Researcher: The binder covers a mostly helical surface of a STAS domain protein from Methanoregulaceae, where a hydrophobic patch adjoins several glutamates. The target sequence is: MELQCENRGEIRVVRVSGRIDSSNADEFSRDIRRVITGGSRQLLLDFAGVPYINSAGLRAVLVAAKSLKMPGDRCVICGLSPEVKEIFELAGFMNILRTYPSVDDAITHW

The starting antibody Fv, with each chain numbered sequentially, is: VH: EVQLLESGGGLVQPGGSLRLTCATSGFSISNFIMSWVRQAPGKGLEWVSSYSGSLDRTYYADSVKGRFTISRDNSKSTLSLHMNSLRAEDSALYFCAKLTFIPASEDSLTSWGQGTLVTVSS VL: DIQMTQSPSTLSASVGDRVTITCRASQSTDGPVAWYQQKPGKAPKLLIYTVNNLQSGVPSRFSGSGSGTEFTLTISSLQPDDFATYYCQHYSPRSFTFGQGTKVEIK

Backbone model:
């Protein structure tokens, strides 16, 4: 599991690649937290390279979303595969997270 | 506040049909997996069917596959279960449920209706 | 599909007892496991979500633990309100799997 970060204007785009499971969920948590504590207030998580995420990984996403709660803050998800989108739905995340098919779609509707 | 209210239960003969309806309020039904879970008298909980709103997909327990059809009407905020070819073993209290595993918000809490009773008897 | 086998089926206990209920998954799982309490004539009530997280409003005497194939619900000191049937549940997008239930009865 790897993260690649880039900026699109004020938006920090975090591209996630690989499975998020018990072997690396703590690392994923720490990496996402580091991006947020580094000052990013406009966060786009790109999950196009993520075939699976477990409960610990999902909680890391939730913590990130809740820490960006000030007016003007944003945490948006894109690129969910059908399988991962169903996991997000089962977790109850579709009500609290805005999702888009791709990075370009998310940025266009920012 | 989240509310789920089942209706449409009753007495029906074997081989008959019945339509259960779950009226929902306090959340957007399209954001959640909605489920029917049943409980026969004195027995445990048995999952029956689910509807994935984000993918428009339906899932069924093997015991009801081919006989039951789950559907959802977003505009009316309702979940339905059409039950055909009913058997004595389908007799149960049928719960409508919004089953989630992380309470991210009030809307995301797991919620159950009170159930509607289906009795299949000659 | 993952099957959940719950034990014991019935448990007799006194107020103040420590109670432990076990669920075994048919295979190792990273999936969420939940615990429910059900009283006669009522819908199930969520106690524990994602193995070990206490639902808001649930007393701290309830706790969950486990990983892989074995998961437990513990009541540290049984109270009169805790006599009920308890179910474990495994979530998957394509199905939901409940344990058979454990009835906790007064000794």
């Amino acid at each position: 599991m790897e993260l690649q970060c880039e900026n699109r204007g004020e938006i920090r785009v975090v591209r996630v690649s690989g499975r998020i499971d018990s072997s690396n969920a703590d690392e994923f948590s720490r990496d996402i937290r580091r991006v947020i504590t580094g000052g990013s207030r406009q966060l786009l998580l790109d999950f196009a390279g993520v075939p699976y995420i477990n409960s610990a990984g999902l909680r890391a996403v939730l913590v990130a979303a809740k820490s960006l709660k000030m007016p003007g803050d944003r945490c948006v998800i894109c690129g969910l595969s059908p399988e991962v989108k169903e996991i997000f739905e089962l977790a109850g995340f579709m009500n609290i997270l805005r999702t888009y098919p791709s990075v370009d779609d998310a940025i266009t509707h920012w | 506040e989240v509310q789920l209210l089942e209706s449409g239960g009753g007495l029906v003969q074997p081989g008959g049909s019945l339509r259960l309806t779950c009226a929902t309020s306090g959340f957007s039904i399209s954001n959640f997996i909605m489920s029917w879970v049943r409980q026969a008298p004195g027995k445990g909980l048995e999952w029956v069917s689910s509807y994935s709103g984000s993918l428009d997909r339906t899932y069924y327990a093997d015991s009801v596959k081919g006989r039951f059809t789950i559907s959802r009407d977003n505009s009316k905020s309702t979940l339905s279960l059409h039950m055909n070819s009913l058997r004595a073993e389908d007799s149960a209290l049928y719960f409508c449920a919004k089953l989630t595993f992380i309470p991210a918000s009030e809307d995301s809490l797991t919620s159950w209706g009170q159930g509607t009773l289906v009795t299949v008897s000659s | 599909d993952i099957q959940m086998t719950q034990s014991p089926s019935t448990l007799s206990a006194s107020v103040g007892d420590r109670v432990t209920i076990t669920c075994r998954a048919s295979q190792s799982t990273d999936g969420p496991v939940a615990w429910y309490q059900q009283k006669p004539g009522k819908a199930p009530k969520l106690l524990i979500y994602t193995v070990n997280n206490l639902q808001s409003g649930v007393p701290s005497r309830f706790s969950g633990s486990g990983s892989g194939t074995e998961f437990t619900l513990t009541i540290s000191s049984l109270q009169p309100d805790d006599f009920a049937t308890y179910y474990c549940q495994h979530y998957s997008p394509r199905s939901f799997t409940f344990g058979q239930g454990t009835k906790v009865e007064i000794k």

Modeller: Every structure and binding outcome here is a computational estimate, and none has been measured. Heavy CDR2 meets target Glu86 and Glu89, while heavy CDR3 lies along target Leu90 to Phe93. Each mutant is compared with the template, the best design so far.

Researcher: If the template acquires heavy Ala104Trp/Ser108Tyr, which way does predicted binding move?

Modeller: Downward, so the template stays. Heavy Trp104 still touches target Leu62 and Ile96 but loses the backbone hydrogen bond to Lys66. Heavy Tyr108 trades a bond to target Gly92 for bonds to Asn95. Heavy Phe101 also leaves target Leu58 and Ala91, suggesting that the added bulk displaces the loop.

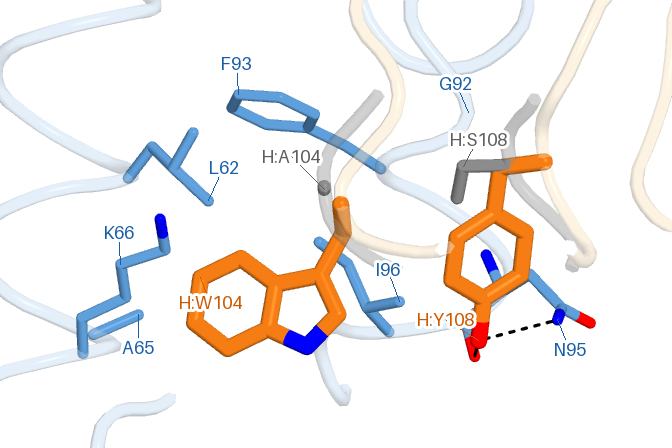
Heavy Ala104Trp/Ser108Tyr near target Leu62, Lys66 and Asn95, with old side chains gray, new ones orange and target residues blue. Each close-up shows one of several predicted models, with close polar atoms joined by dashes; some don't hold up in repeat predictions, and the text doesn't count them.

Researcher: True or false: heavy Ile33Lys/Asp107Asn with light Pro93Tyr is predicted to bind less tightly than the template.

Modeller: True, by a wide margin, and no reliable pose emerges. In the template, heavy Ile33 and light Pro93 both rest against target Leu90, while heavy Asp107 only grazes target Asn95. A charge and a large ring may fit poorly around that leucine.

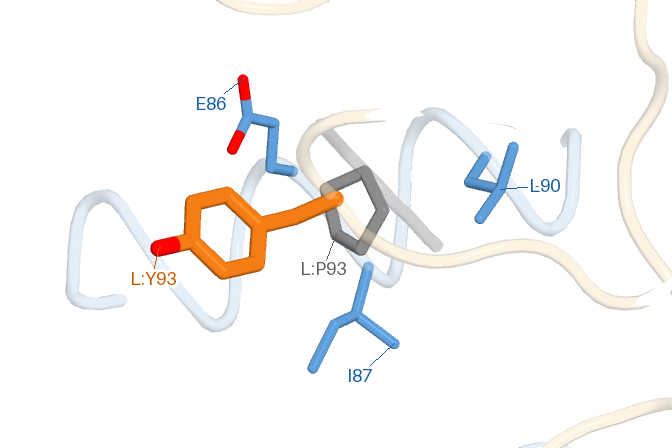
Light Pro93Tyr, overlaid on the template's pose, near target Glu86, Ile87 and Leu90.

Researcher: Is heavy Asn31Ser with light Tyr49Phe expected to keep, gain or lose binding?

Modeller: Likely to keep it, and the template is unchanged. Heavy Ser31 stays against target Met94 and Asn95 without asparagine's hydrogen bond, and light Phe49 gives up a faint contact with target Arg59. Both lost interactions seem dispensable.

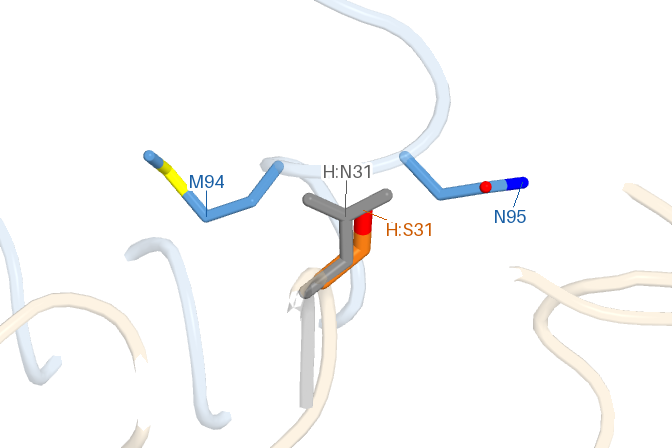
Heavy Asn31Ser beside target Met94 and Asn95.

Researcher: Does heavy Ser52Met with light Ser92Gly strengthen or weaken the modelled complex?

Modeller: It weakens it greatly, leaving no dependable pose. Heavy Ser52 hydrogen-bonds to target Glu89, and methionine is longer and lacks the hydroxyl. Light Ser92 only brushes target Leu90, though glycine could loosen its loop.

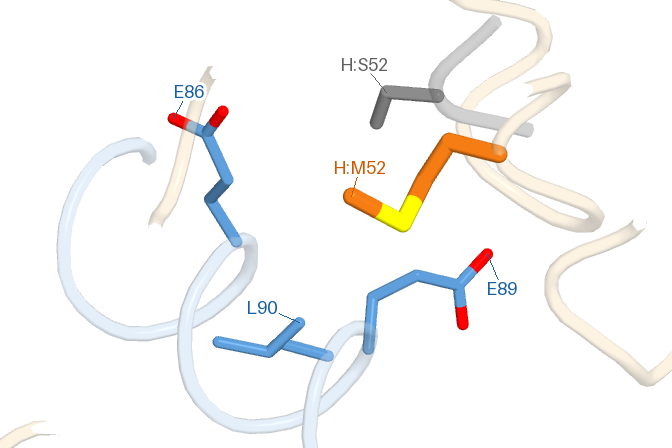
Heavy Ser52Met near target Glu86, Glu89 and Leu90.

Researcher: Suppose the template takes heavy Phe32Val/Ser52Glu/Leu55Tyr. Where does predicted binding go?

Modeller: Far downward, with the placement uncertain. The template's heavy Phe32 touches target Gly92 and Asn95, and its heavy Leu55 touches target Pro82 and Glu86. Both change size, while heavy Glu52 would put an acid beside target Glu89, plausibly repelling it.

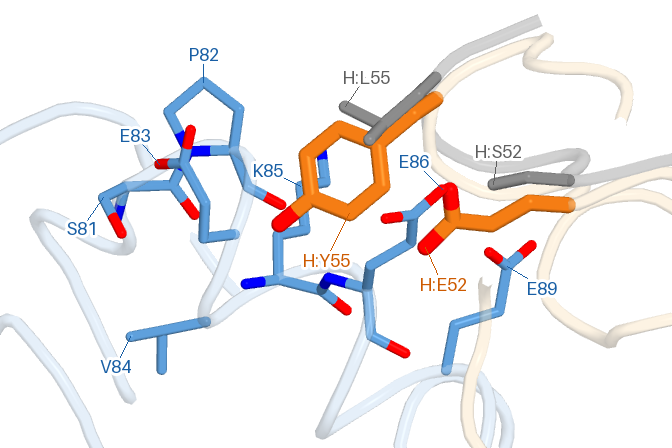
Heavy Ser52Glu/Leu55Tyr, overlaid on the template's pose, near target Pro82, Glu86 and Glu89.

Researcher: True or false: heavy Leu55Gln/Phe101Gly lowers predicted affinity.

Modeller: True. Heavy Gly101 keeps the backbone bond to target Leu90 but has no ring to cover Leu58, Leu90 and Ala91. Heavy Gln55 retains target Pro82 and loses Glu86. Reduced packing at either site could explain the decline.

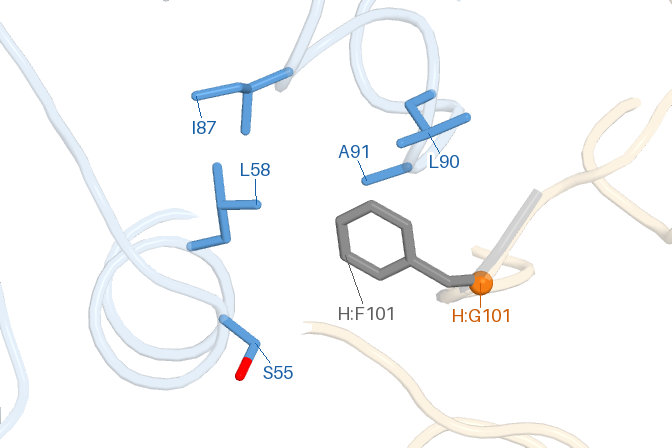
Heavy Phe101Gly near target Leu58, Leu90 and Ala91.

Researcher: Should heavy Ser52His with light Tyr49Lys keep, gain or lose binding?

Modeller: It is expected to lose a great deal, with no trustworthy pose. Histidine may crowd the place where serine bonds to target Glu89, and lysine brings a like charge near target Arg59. Heavy Ser52 looks sensitive, although its replacements all come with other mutations.

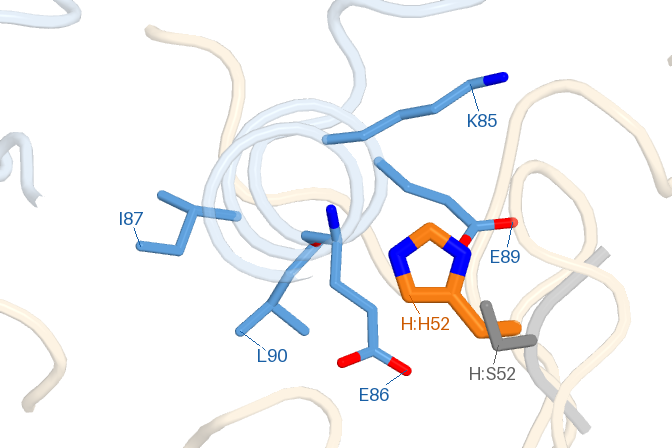
Heavy Ser52His, overlaid on the template's pose, near target Glu86 and Glu89.

Researcher: Does heavy Phe101Val with light Asp30Ala/Tyr91Asn strengthen or weaken the complex?

Modeller: The prediction is much weaker, and the new contacts cannot be placed. The mutant removes both the heavy Phe101 and light Tyr91 rings from target Leu90 and trims light Asp30, which meets target Asn54. Uncovering that leucine is a plausible cost.

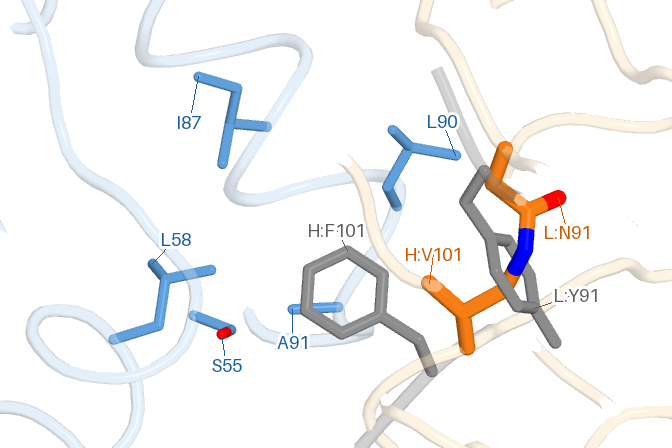
Heavy Phe101Val and light Tyr91Asn near target Leu58, Leu90 and Ala91.

Researcher: With heavy Ile102Leu and light Pro32Asp added, which way does predicted binding move?

Modeller: Upward, and this becomes the template. Heavy Ile102 touches target Ala91 and Phe93, with a backbone bond to Ala91, whereas leucine lies against target Ser55, Leu58 and Arg59. Light Asp32 turns a glancing contact with target Ser55 into a hydrogen bond, which proline's side chain cannot make. Heavy Arg57 also gains a salt bridge to target Glu86, though heavy Phe101 loses some packing. Either mutation could drive the gain.

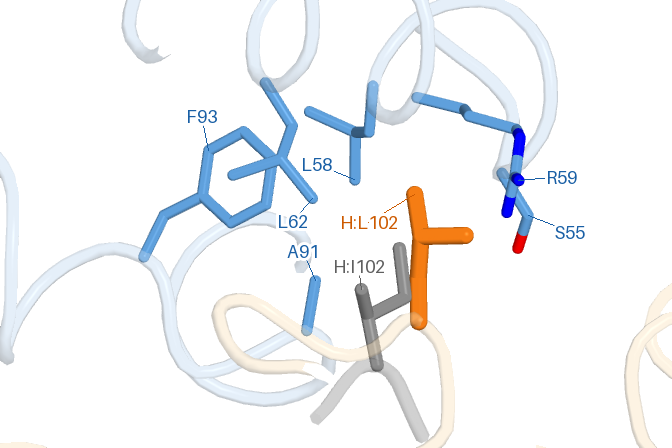
Heavy Ile102Leu among target Ser55, Leu58, Arg59, Ala91 and Phe93.

Researcher: True or false: heavy Pro103Trp with light Ser92Phe/Pro93Phe is expected to bind less tightly than this template.

Modeller: True, far less tightly, without a settled pose. Light Pro93 fits against target Glu86, Ile87 and Leu90, while heavy Pro103 and light Ser92 skim target Leu62 and Leu90 respectively. Three aromatic side chains may need more room than exists.

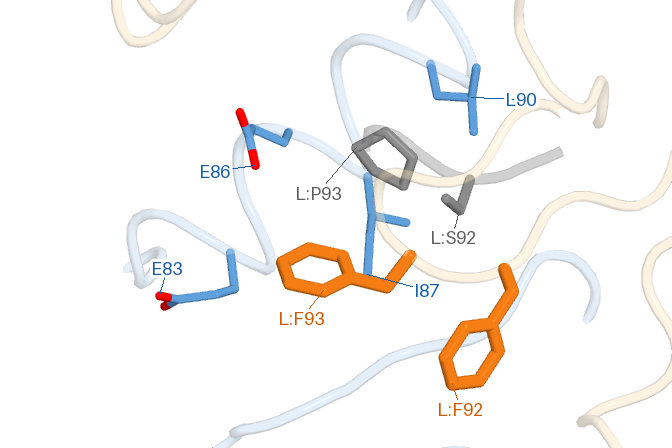
Light Ser92Phe/Pro93Phe, overlaid on the template's pose, near target Glu86, Ile87 and Leu90.

Researcher: Is heavy Phe101Met/Pro103Tyr predicted to keep, gain or lose binding?

Modeller: Likely to lose it. Heavy Met101 preserves the packing and backbone bond with target Leu90, and heavy Tyr103, like proline, hardly reaches target Leu62. These similar contacts do not explain the drop.

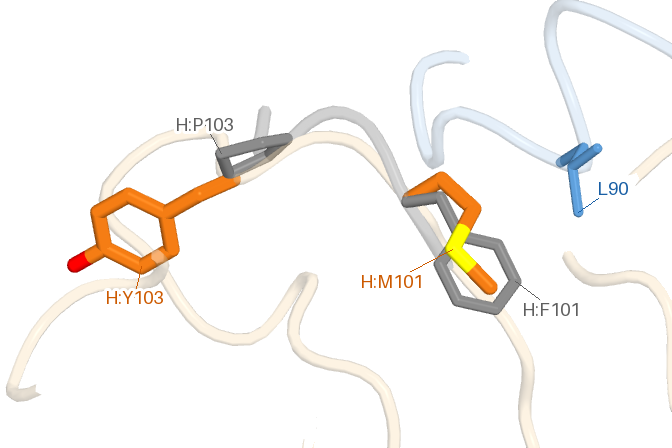
Heavy Phe101Met/Pro103Tyr with target Leu90.

Researcher: Does heavy Ser30Lys/Ala104Ile strengthen or weaken the modelled complex?

Modeller: It weakens it. Heavy Lys30 loses serine's marginal contact with target Glu89, while heavy Ile104 adds target Leu62 and Phe93 to alanine's contact with Ile96. More hydrophobic contact brings no net benefit here, and the cause is unclear.

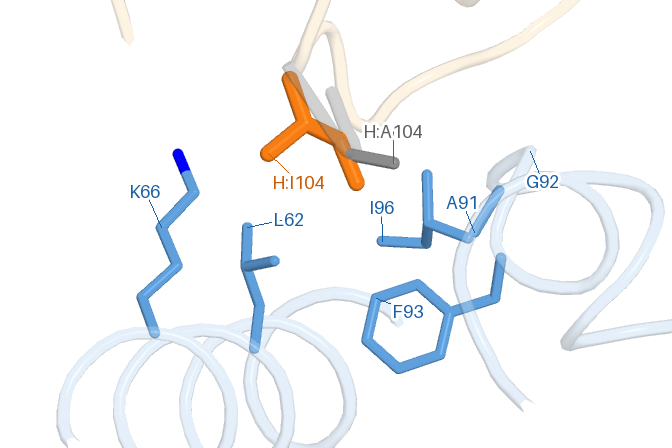
Heavy Ala104Ile near target Leu62, Phe93 and Ile96.

Researcher: If the template acquires heavy Arg57Tyr/Thr100Ser, where does computed binding head?

Modeller: Downward. Heavy Tyr57 touches target Glu86 but cannot form arginine's salt bridge. Heavy Ser100 swaps packing against target Ala91 for a bond to the Gly92 backbone, and heavy Leu102 leaves target Leu58 and Arg59. Both lost charge pairing and looser packing may contribute.

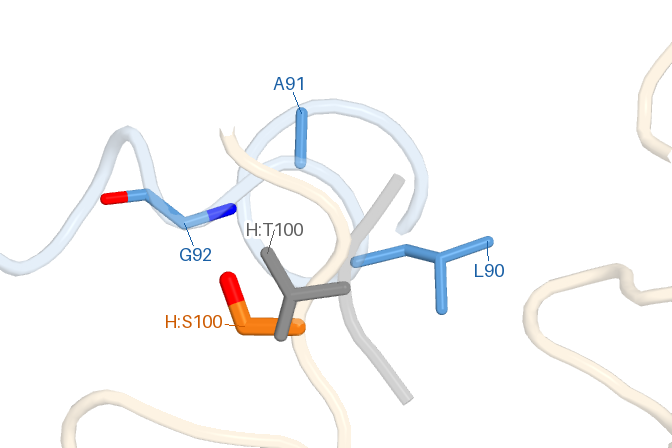
Heavy Thr100Ser beside target Leu90, Ala91 and Gly92.

Researcher: True or false: heavy Asn31Asp/Ile33Tyr with light Tyr91Phe reduces predicted affinity.

Modeller: False; it is roughly equal, and the template stands. Heavy Asp31 still meets target Met94 and Asn95, minus a hydrogen bond. Heavy Tyr33 and light Phe91 keep target Leu90 covered, which may be why they are tolerated.

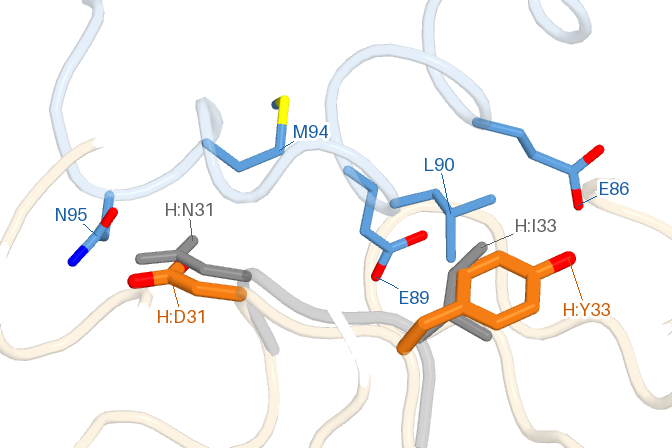
Heavy Asn31Asp/Ile33Tyr near target Glu89, Leu90, Met94 and Asn95.

Researcher: Is heavy Leu55Thr with light Gln55Glu expected to keep, gain or lose binding?

Modeller: Likely to gain, and both mutations enter the template. Heavy Thr55 keeps leucine's contacts with target Pro82 and Glu86, adds Lys85 and hydrogen-bonds to Glu86. Neighbouring heavy Ser54 gains a backbone bond to target Lys85. A small hydroxyl side chain seems suited to this charged helix. Light residue 55 has no persistent target contact in either form.

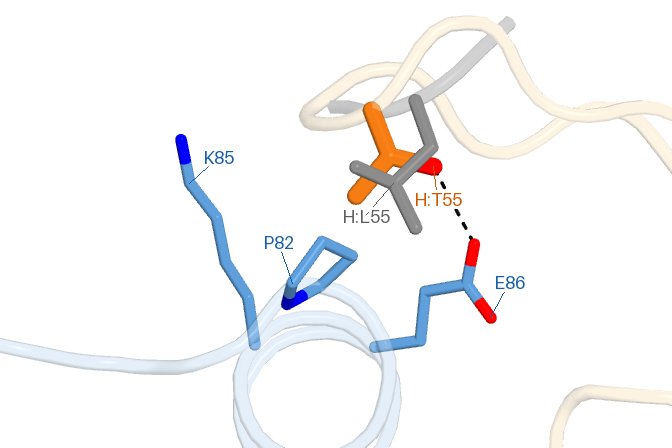
Heavy Leu55Thr beside target Pro82, Lys85 and Glu86.

Researcher: Does heavy Leu109Asn with light Thr29Val/Glu55Gln strengthen or weaken the predicted complex?

Modeller: It does neither, so the template is retained. None of these positions steadily touches the target before or after. Undoing the light Gln55Glu mutation without evident cost points to heavy Thr55 for the preceding gain, though the accompanying mutations prevent a clean test.

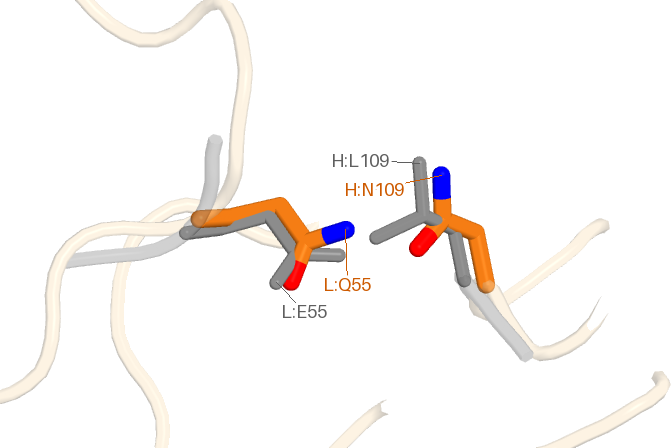
Heavy Leu109Asn and light Glu55Gln, with no target residue near enough to draw.

Researcher: Suppose the template takes heavy Leu102Pro/Thr110Asp with light Asn53Thr. Which way does predicted binding move?

Modeller: Upward, and all three are carried forward. In the template, heavy Leu102 now touches target Leu58, Ala91 and Phe93. Proline there only grazes Ala91, but neighbouring heavy Pro103 settles against target Leu58, Arg59 and Phe93. Consecutive prolines may stiffen the loop in a useful shape. Light Thr53 loses a hydrogen bond to target Arg59, heavy Ala104 and Ser108 shed contacts, and heavy residue 110 stays off the interface. No single mutation can be credited.

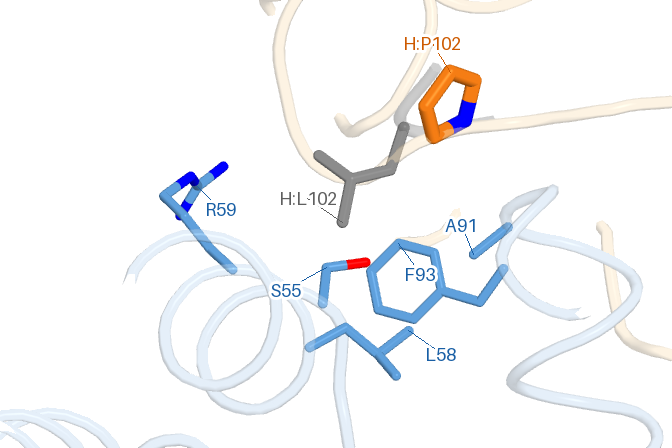
Heavy Leu102Pro near target Leu58, Arg59, Ala91 and Phe93.

Researcher: Which design is best overall?

Modeller: This last template, predicted to bind far better than the start. It carries heavy Leu55Thr/Ile102Pro/Thr110Asp and light Pro32Asp/Asn53Thr/Gln55Glu. Its sequence is: VH: EVQLLESGGGLVQPGGSLRLTCATSGFSISNFIMSWVRQAPGKGLEWVSSYSGSTDRTYYADSVKGRFTISRDNSKSTLSLHMNSLRAEDSALYFCAKLTFPPASEDSLDSWGQGTLVTVSS VL: DIQMTQSPSTLSASVGDRVTITCRASQSTDGDVAWYQQKPGKAPKLLIYTVNTLESGVPSRFSGSGSGTEFTLTISSLQPDDFATYYCQHYSPRSFTFGQGTKVEIK

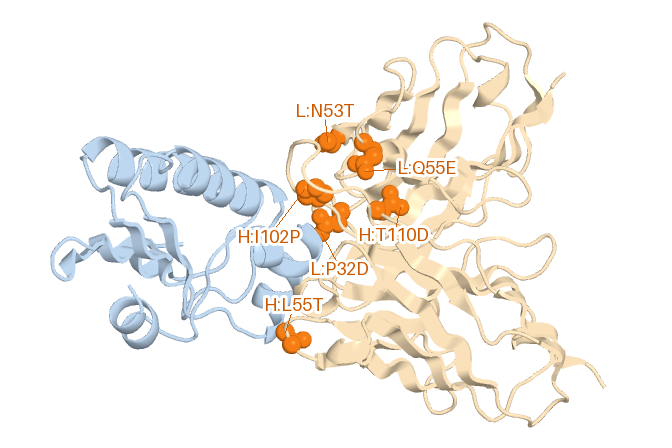
The final complex, with the target pale blue, the binder pale orange and side chains that differ from the start as orange spheres.

Researcher: What does this target want from a binder?

Modeller: The predictions favor hydrogen-bond donors and a positive charge facing its glutamates. Small heavy Ser52 and Ser54 bond to target Glu89, heavy Thr55 and Tyr59 bond to target Glu86, and heavy Arg57 pairs with target Glu83 and Glu86.

They also favor a hydrophobic enclosure for target Leu90, supplied by heavy Ile33 and Phe101 with light Pro93 and Phe96. Beside it, compact heavy Pro103 covers target Leu58 and Phe93, while light Asp30 and Asp32 hydrogen-bond to the target's polar edge at Tyr52, Asn54 and Ser55. Heavy position 31 accepts other small polar residues.

Because the mutations come in groups, the cautions are inferences. The predictions argue against enlarging heavy Ser52 or Ala104, putting aromatics at heavy 103 or light 93, and removing the ring of heavy Phe101 or the charge of heavy Arg57.